User: My target is dihydrofolate reductase from Verrucomicrobiota, with this sequence: MKKPINLAVACSENRVIARDGMTPWRIPEDLEHFHRLTAGQSVILGRLCYEIWPRVSLDGRTPIVITQNRALAKPGVHIAADVAEALAIAHSLPGEIMVCGGQRIYEELIDAADRIYLTIVHVEIPGDRFFPEWRHLSWRESERRTSQDAHYRYTFSTLDRVRT

The starting nanobody is: EVQLLESGGGEVQPGGSLRLSCAASGFTFSDSILSWYRQAPGKQREWVSTISWLGRAFYAESVKGRFTISRDNAKNTLYLQMSSLRAEDTAVYYCAKAKYGGFFFEDEDFDYWGQGTLVTVKP

Predicted starting complex, target first:
């Protein structure tokens, strides 16, 4: 049985996801949304994302970290050398496949993605890491919710891949 | 109870070096993201450096190549080795513990702060 590949991402209007290794905004509602989406799931992430998510293994998440450093393996944390190995591991585990970044992993999986849980933060800002362009592919928006806090306006969208 | 206690500040000549320490207690140190901030007189507090729980270091552009952040998980201690110090490095230096894991370096992302240690670089 083939599991859908889901991407979970927050990016700016100009597709920025990071600056200097960190998210350039703080939006607690989006962080909570991200934690809810990933709870109980297999989570594919790069080494840098793992470095700054020490609690990734809580809430029933099973991390699959893409890195050449096999010494990071421990109970409840899987190591994969590349995306193909990460997907093979994820297919063998319970839960859905949630891809949580960074840029290179999103780039490798955008064409294969079945769903994007997308947060657009309604600003244009400088950054050094980006979510790939997705709008040239066919998507159906199955959910949409706009929100804001004192600093930002943002929209949560669920995009389902349309294949012909 | 979370406690963070900075030490190692003092006066130094331009081009000199200092090593700051932050002794931590009241939380699982090895699972934490920790940062150094500084505040010069009359200025807003600014980020200096962050270290991940796996030891990856991040630096503000103004200190890259001159400062080194490190952690000793066996001693629950965060360090900042400062070298090639300049007058503009004069500030009170604070250590801070992140509220959350993840992708933040803003003041509001840190729930515990030390009292600070003063570094003065002579003119």
């Amino acid at each position: 049985m083939k599991k859908p590949i889901n991407l979970a991402v927050a990016c700016s209007e100009n597709r920025v996801i990071a600056r200097d290794g960190m998210t350039p905004w703080r939006i607690p509602e989006d962080l909570e949304h991200f934690h809810r989406l990933t709870a109980g799931q297999s989570v594919i992430l790069g080494r840098l994302c793992y470095e700054i998510w020490p609690r990734v293994s809580l809430d029933g998440r099973t991390p699959i970290v893409i890195t050449q450093n096999r010494a990071l393996a421990k109970p409840g944390v899987h190591i994969a050398a590349d995306v193909a190995e990460a997907l093979a591991i994820a297919h063998s585990l319970p839960g859905e496949i949630m891809v949580c970044g960074g840029q290179r992993i999103y780039e490798e999986l955008i064409d294969a993605a079945d769903r994007i849980y997308l947060t657009i933060v309604h600003v244009e800002i400088p950054g050094d890491r980006f979510f790939p362009e997705w709008r040239h592919l066919s998507w159906r928006e199955s959910e949409r919710r706009t929100s804001q806090d004192a600093h930002y306006r943002y929209t949560f969208s669920t995009l389902d891949r349309v294949r012909t | 109870e979370v406690q963070l206690l900075e030490s190692g500040g003092g006066e130094v000549q331009p081009g000199g070096s200092l090593r700051l320490s932050c002794a931590a207690s009241g939380f699982t140190f090895s699972d934490s993201i920790l940062s150094w901030y500084r505040q010069a007189p009359g200025k807003q507090r600014e980020w200096v450096s962050t270290i991940s729980w796996l030891g990856r270091a991040f630096y503000a552009e103004s200190v890259k190549g001159r400062f080194t952040i490190s952690r000793d998980n066996a001693k629950n201690t965060l360090y900042l080795q400062m070298s090639s110090l300049r007058a503009e490095d004069t500030a009170v230096y604070y250590c801070a513990k992140a509220k959350y894991g993840g992708f933040f370096f803003e003041d509001e992302d840190f729930d515990y702060w030390g009292q600070g240690t003063l570094v003065t670089v002579k003119p």

How does it sit on the target?

Reply: Every structure and outcome here is a computed prediction, and none comes from an experiment. The binder's I33, in CDR1, rests on target I52 and P54. CDR2 gathers around target Y50 and E51, while CDR3 lays aromatic rings against target M22, T23, R26, L31 and I52. Binder D109 forms a salt bridge with target R26.

User: What happens with L54R and Y100L together?

Reply: Binder L54 lies against target Y50 and E51, and binder Y100 against target L31. The pair is predicted to impair binding and is dropped. The variant has no reliable pose, so neither substitution can be singled out.

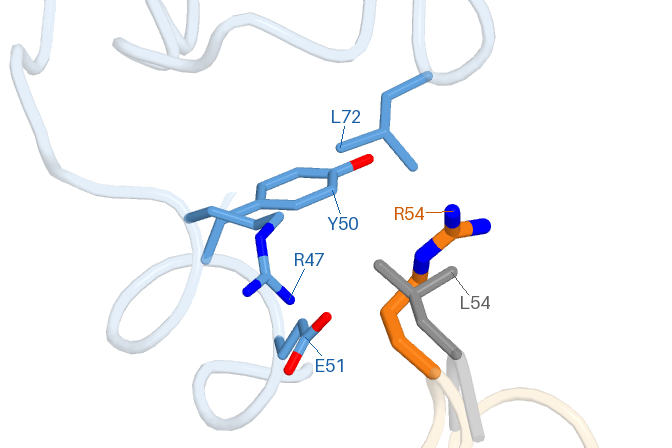
L54R beside target Y50 and E51, with the old side chain gray, the new one orange and target residues blue. Only one of the repeated predictions is pictured each time, with dashes for its possible hydrogen bonds; some don't hold up in repeat predictions, and the text doesn't count them.

User: And W53Y with F104G?

Reply: Binder W53 hydrogen-bonds to the backbone of target Y50 and E51 and leans on target Y50 and P54. Binder F104 touches target R26 and L31. This variant underperforms the start in silico. Its placement is uncertain, but shrinking one ring and deleting another plausibly removes support from two patches.

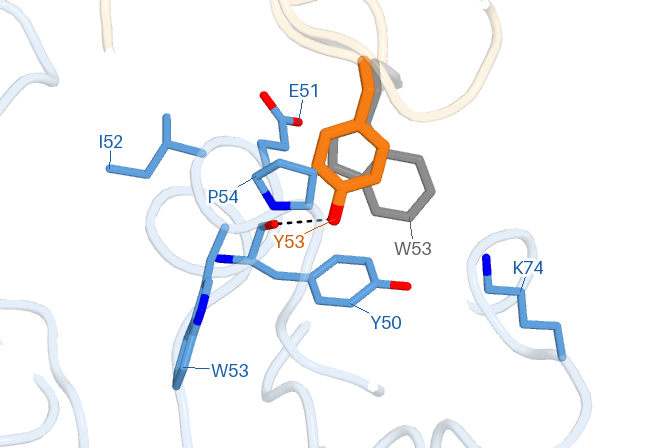
W53Y near target Y50, E51 and P54.

User: How about W53F with L54K?

Reply: Both original residues contact target Y50 and E51. The predicted effect is negative, and no dependable pose emerges. Phenylalanine lacks tryptophan's hydrogen-bond donor and lysine puts a charge in place of a hydrophobic group, so either could contribute.

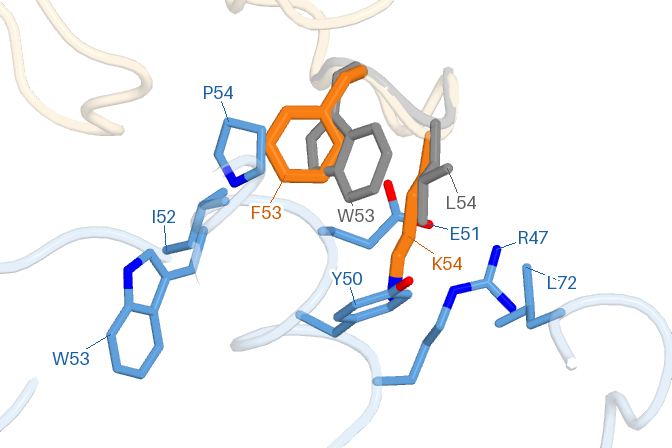
W53F and L54K overlaid on the earlier pose, near target Y50, E51 and P54.

User: What does F110L do?

Reply: Binder F110 has no lasting contact with the target. The substitution is predicted to be tolerated, with essentially no change, and is not kept. The pose shifts: binder D111 gains a salt bridge to target R26, binder K99 moves away from that like charge, and binder E108 and D109 stop packing against it. These changes may cancel out.

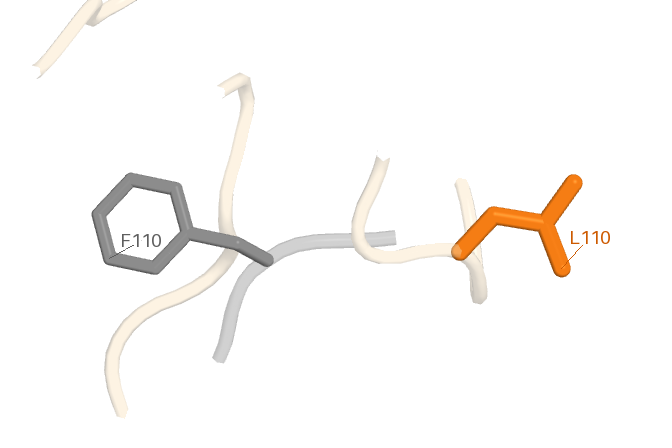
F110L, with the old binder overlaid on the new pose and no target residue close enough to draw.

User: What about W53N with F104Q?

Reply: The binder's tryptophan sits on target Y50 and P54, and its phenylalanine on target R26 and L31. Replacing both is predicted to be damaging, leaving no trustworthy pose. Amides can hydrogen-bond, but they probably cannot replace the broad packing surfaces of rings.

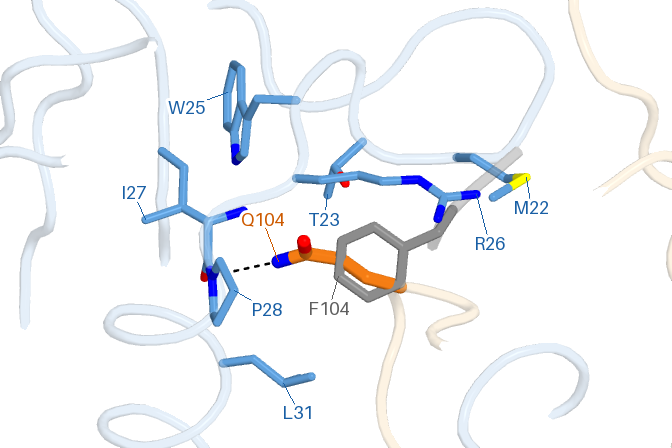
F104Q near target W25, R26 and L31.

User: And W53Y alone?

Reply: This step isolates binder W53, with its bonds to the backbone of target Y50 and E51. It is predicted to impair binding, so the start remains the best design so far. The tyrosine variant cannot be placed with confidence, suggesting that the indole's size and donor geometry matter beyond simply being aromatic.

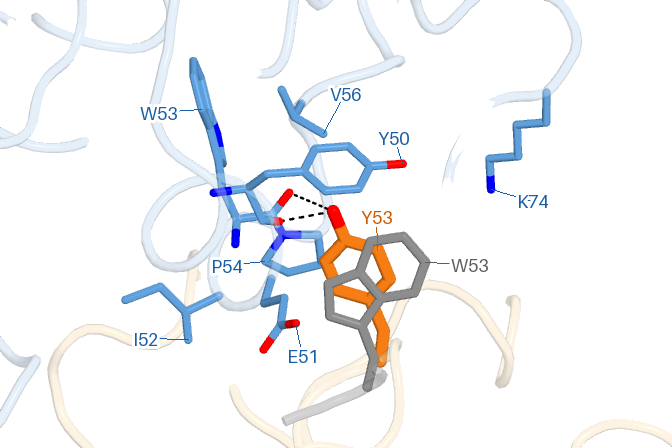
W53Y beside target Y50, E51, I52 and P54.

User: What comes of S52N with F103W?

Reply: Binder S52 hydrogen-bonds to target E51, and binder F103 rests on target T23 and I52. In silico, the pair underperforms and finds no settled pose. Both replacements are larger, so crowding at either site is possible.

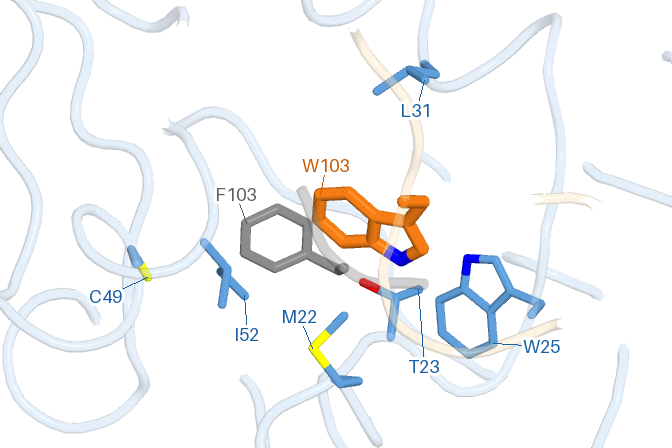
F103W overlaid on the earlier pose, near target T23, L31 and I52.

User: What about F104Y?

Reply: Binder F104 contacts target R26 and L31. This substitution is predicted to improve binding greatly, giving a new best design so far. Y104 keeps those contacts, adds target T23, W25 and I27, and hydrogen-bonds to the I27 backbone. Binder F103 also trades target T23 for target W53, and binder K99 is no longer close to target R26. The added hydroxyl probably anchors the ring while preserving its packing.

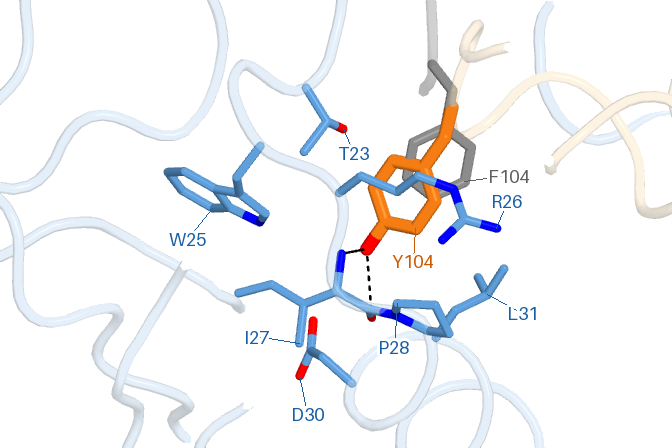
F104Y among target T23, W25, R26, I27 and L31.

User: What does I33A do to that design?

Reply: Binder I33 rests on target I52 and P54. The predicted effect is strongly negative, with no reliable pose, so isoleucine stays. Alanine is probably too short to cover this hydrophobic patch.

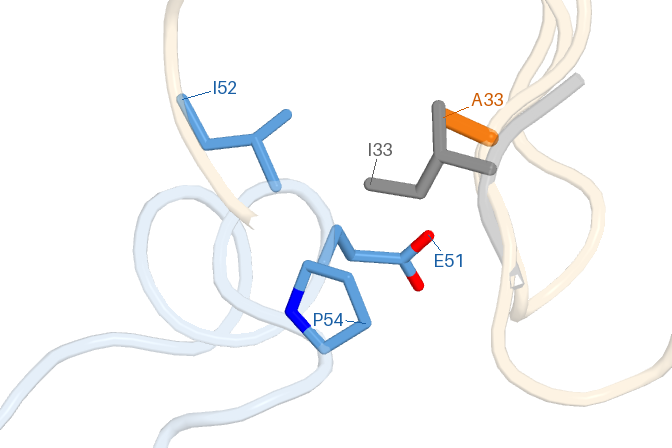
I33A beside target E51, I52 and P54.

User: And S52R with Y104L?

Reply: Binder S52 bonds to target E51, while binder Y104 bonds to the target I27 backbone and packs around it. The pair is predicted to be highly damaging, and its placement is unresolved. Leucine cannot make tyrosine's hydrogen bond and arginine may not fit in serine's space, but their effects cannot be separated.

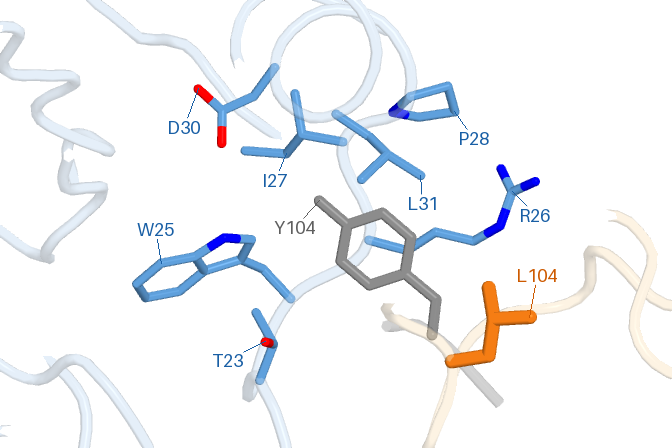
Y104L overlaid on the earlier pose, near target W25, I27 and L31.

User: How does D109S fare?

Reply: Binder D109 lies against target R26 and forms a salt bridge with it. Serine underperforms in silico and is dropped. It makes no steady target contact, while binder F58 gains target D20 and binder F103 loses target L31. The missing charge pair is the likeliest cause.

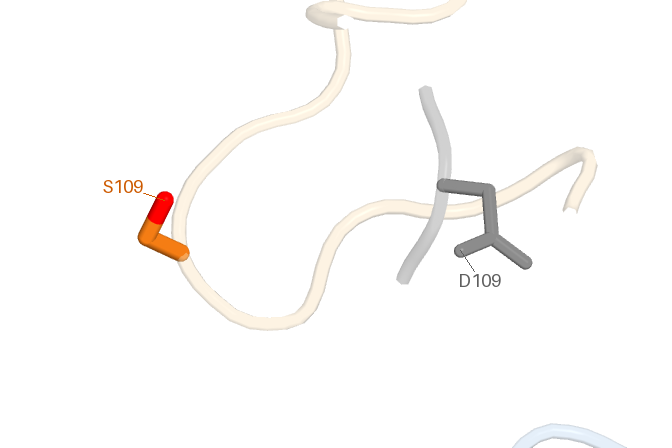
D109S, with the old binder overlaid on the new pose and no target residue within drawing range.

User: What about Y100E with D107E?

Reply: Binder Y100 now only grazes target R55, and binder D107 has no stable partner. The pair is predicted to be advantageous, and both join F104Y in the best design so far. Binder E100 packs against target R55 and forms a salt bridge, while binder E107 remains unengaged.

The loop also adjusts. The backbone of binder G101 gains a bond to target H35, binder G102 loses its backbone bond to target I52, and binder F105 moves from target M22 to I52. The new charge pair probably explains the gain, though this step does not isolate it.

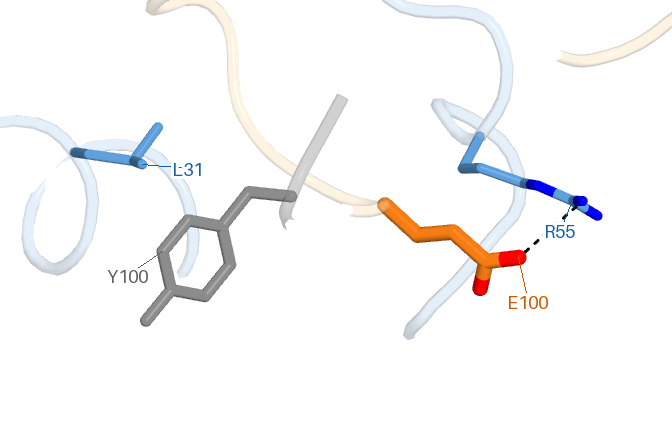
Y100E near target L31 and R55.

User: What if E100Y and Y104F are made together?

Reply: Binder E100 pairs with target R55, and binder Y104 bonds to the target I27 backbone. Restoring the starting residues is predicted to impair binding severely, so neither reversal is kept. Binder Y100 returns to target L31, and binder F104 touches only target W25, R26 and L31. Both polar links vanish, as does the bond from binder G101 to target H35, which likely accounts for the drop.

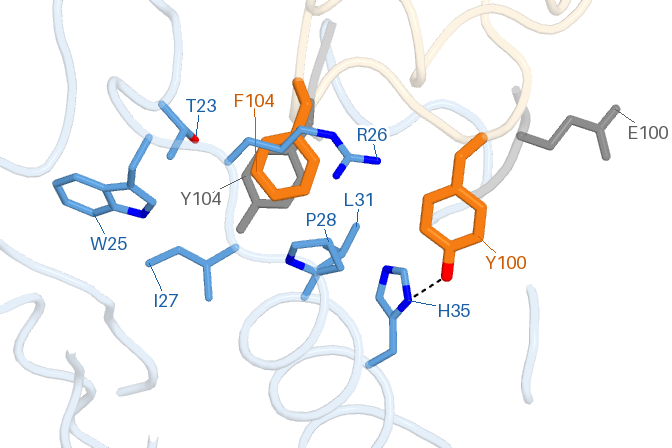
Y104F and E100Y near target W25, I27, L31 and H35.

User: And Y104V with E108W?

Reply: Binder Y104 spans target T23, W25, R26, I27 and L31, and binder E108 touches target R26. This variant underperforms by a wide margin in silico. Valine keeps target T23, W25 and R26 but loses I27 and L31, while tryptophan merely brushes target R26 and Y152. Valine's short reach and missing hydroxyl are plausible causes, though E108W may contribute.

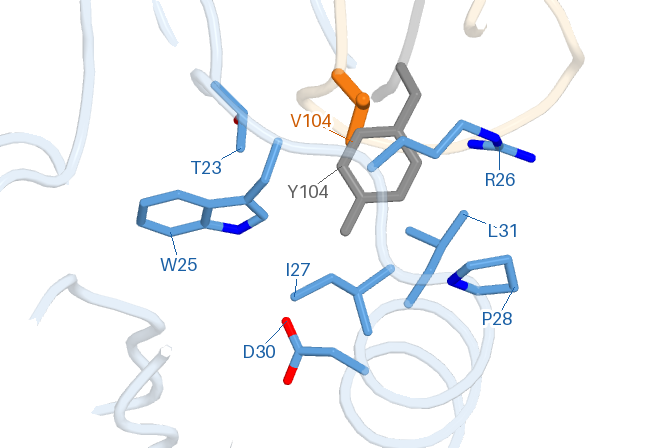
Y104V among target T23, W25, R26, I27 and L31.

User: What happens with W53V and R56F?

Reply: Binder W53 engages target Y50, E51 and P54, and binder R56 lies along target L48 and E51. The predicted effect is sharply negative, with no credible pose. Losing the indole fits the earlier pattern, and removing a positive charge beside target E51 may add to the cost.

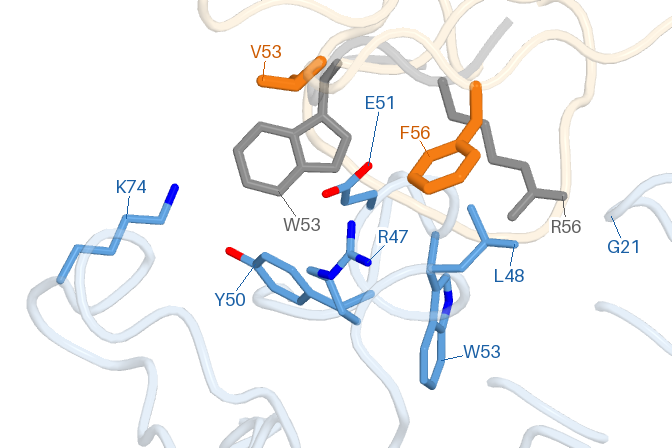
W53V and R56F near target L48, Y50 and E51.

User: How about F58W with E106Y?

Reply: Binder F58 touches target D20, G21 and M22, and binder E106 touches target R26. The pair outperforms the best design so far in silico, and both are kept. Binder W58 hydrogen-bonds to the target D20 backbone and contacts target D20, M22 and I52. Binder Y106 bonds to the backbone of target P24 and W25 and rests on target W25 and R26.

Binder R56 leaves target L48 and gains a salt bridge and a hydrogen bond with target D20, while binder W47 and L54 lose target M22 and Y50, respectively. Each new ring combines packing with bonding to the target backbone, a likely benefit, but their separate shares are unknown.

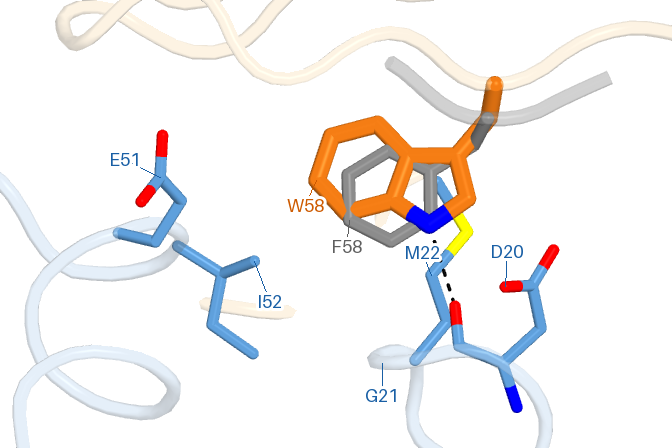
F58W beside target D20, G21, M22 and I52.

User: Which design is best overall?

Reply: The one carrying F58W, Y100E, F104Y, E106Y and D107E: EVQLLESGGGEVQPGGSLRLSCAASGFTFSDSILSWYRQAPGKQREWVSTISWLGRAWYAESVKGRFTISRDNAKNTLYLQMSSLRAEDTAVYYCAKAKEGGFYFYEEDFDYWGQGTLVTVKP

It is predicted to bind far better than the start, and its interface is modelled with confidence.

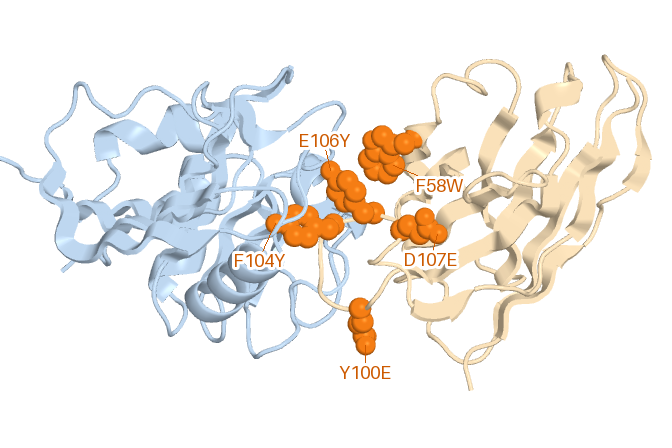
The final complex, with the target pale blue, the binder pale orange and side chains that differ from the start as orange spheres.

User: What does this target want from a binder?

Reply: The predictions favor aromatic side chains that also hydrogen-bond to the target's backbone. The clearest cases are binder Y104, reaching target I27, and binder W53, reaching target Y50 and E51. Binder W58 and Y106 fit the same pattern, though they are supported only as a pair.

They also favor hydrophobic bulk at binder position 33, over target I52 and P54, and acidic residues facing the target's arginines: binder D109 at target R26 and, less certainly, binder E100 at target R55.

In the binder, they argue against replacing W53, even with another aromatic, trimming I33, neutralizing D109 or giving up tyrosine at 104. Larger residues at 52 and positive charges at 54 also look unfavorable, although those appear only alongside other substitutions.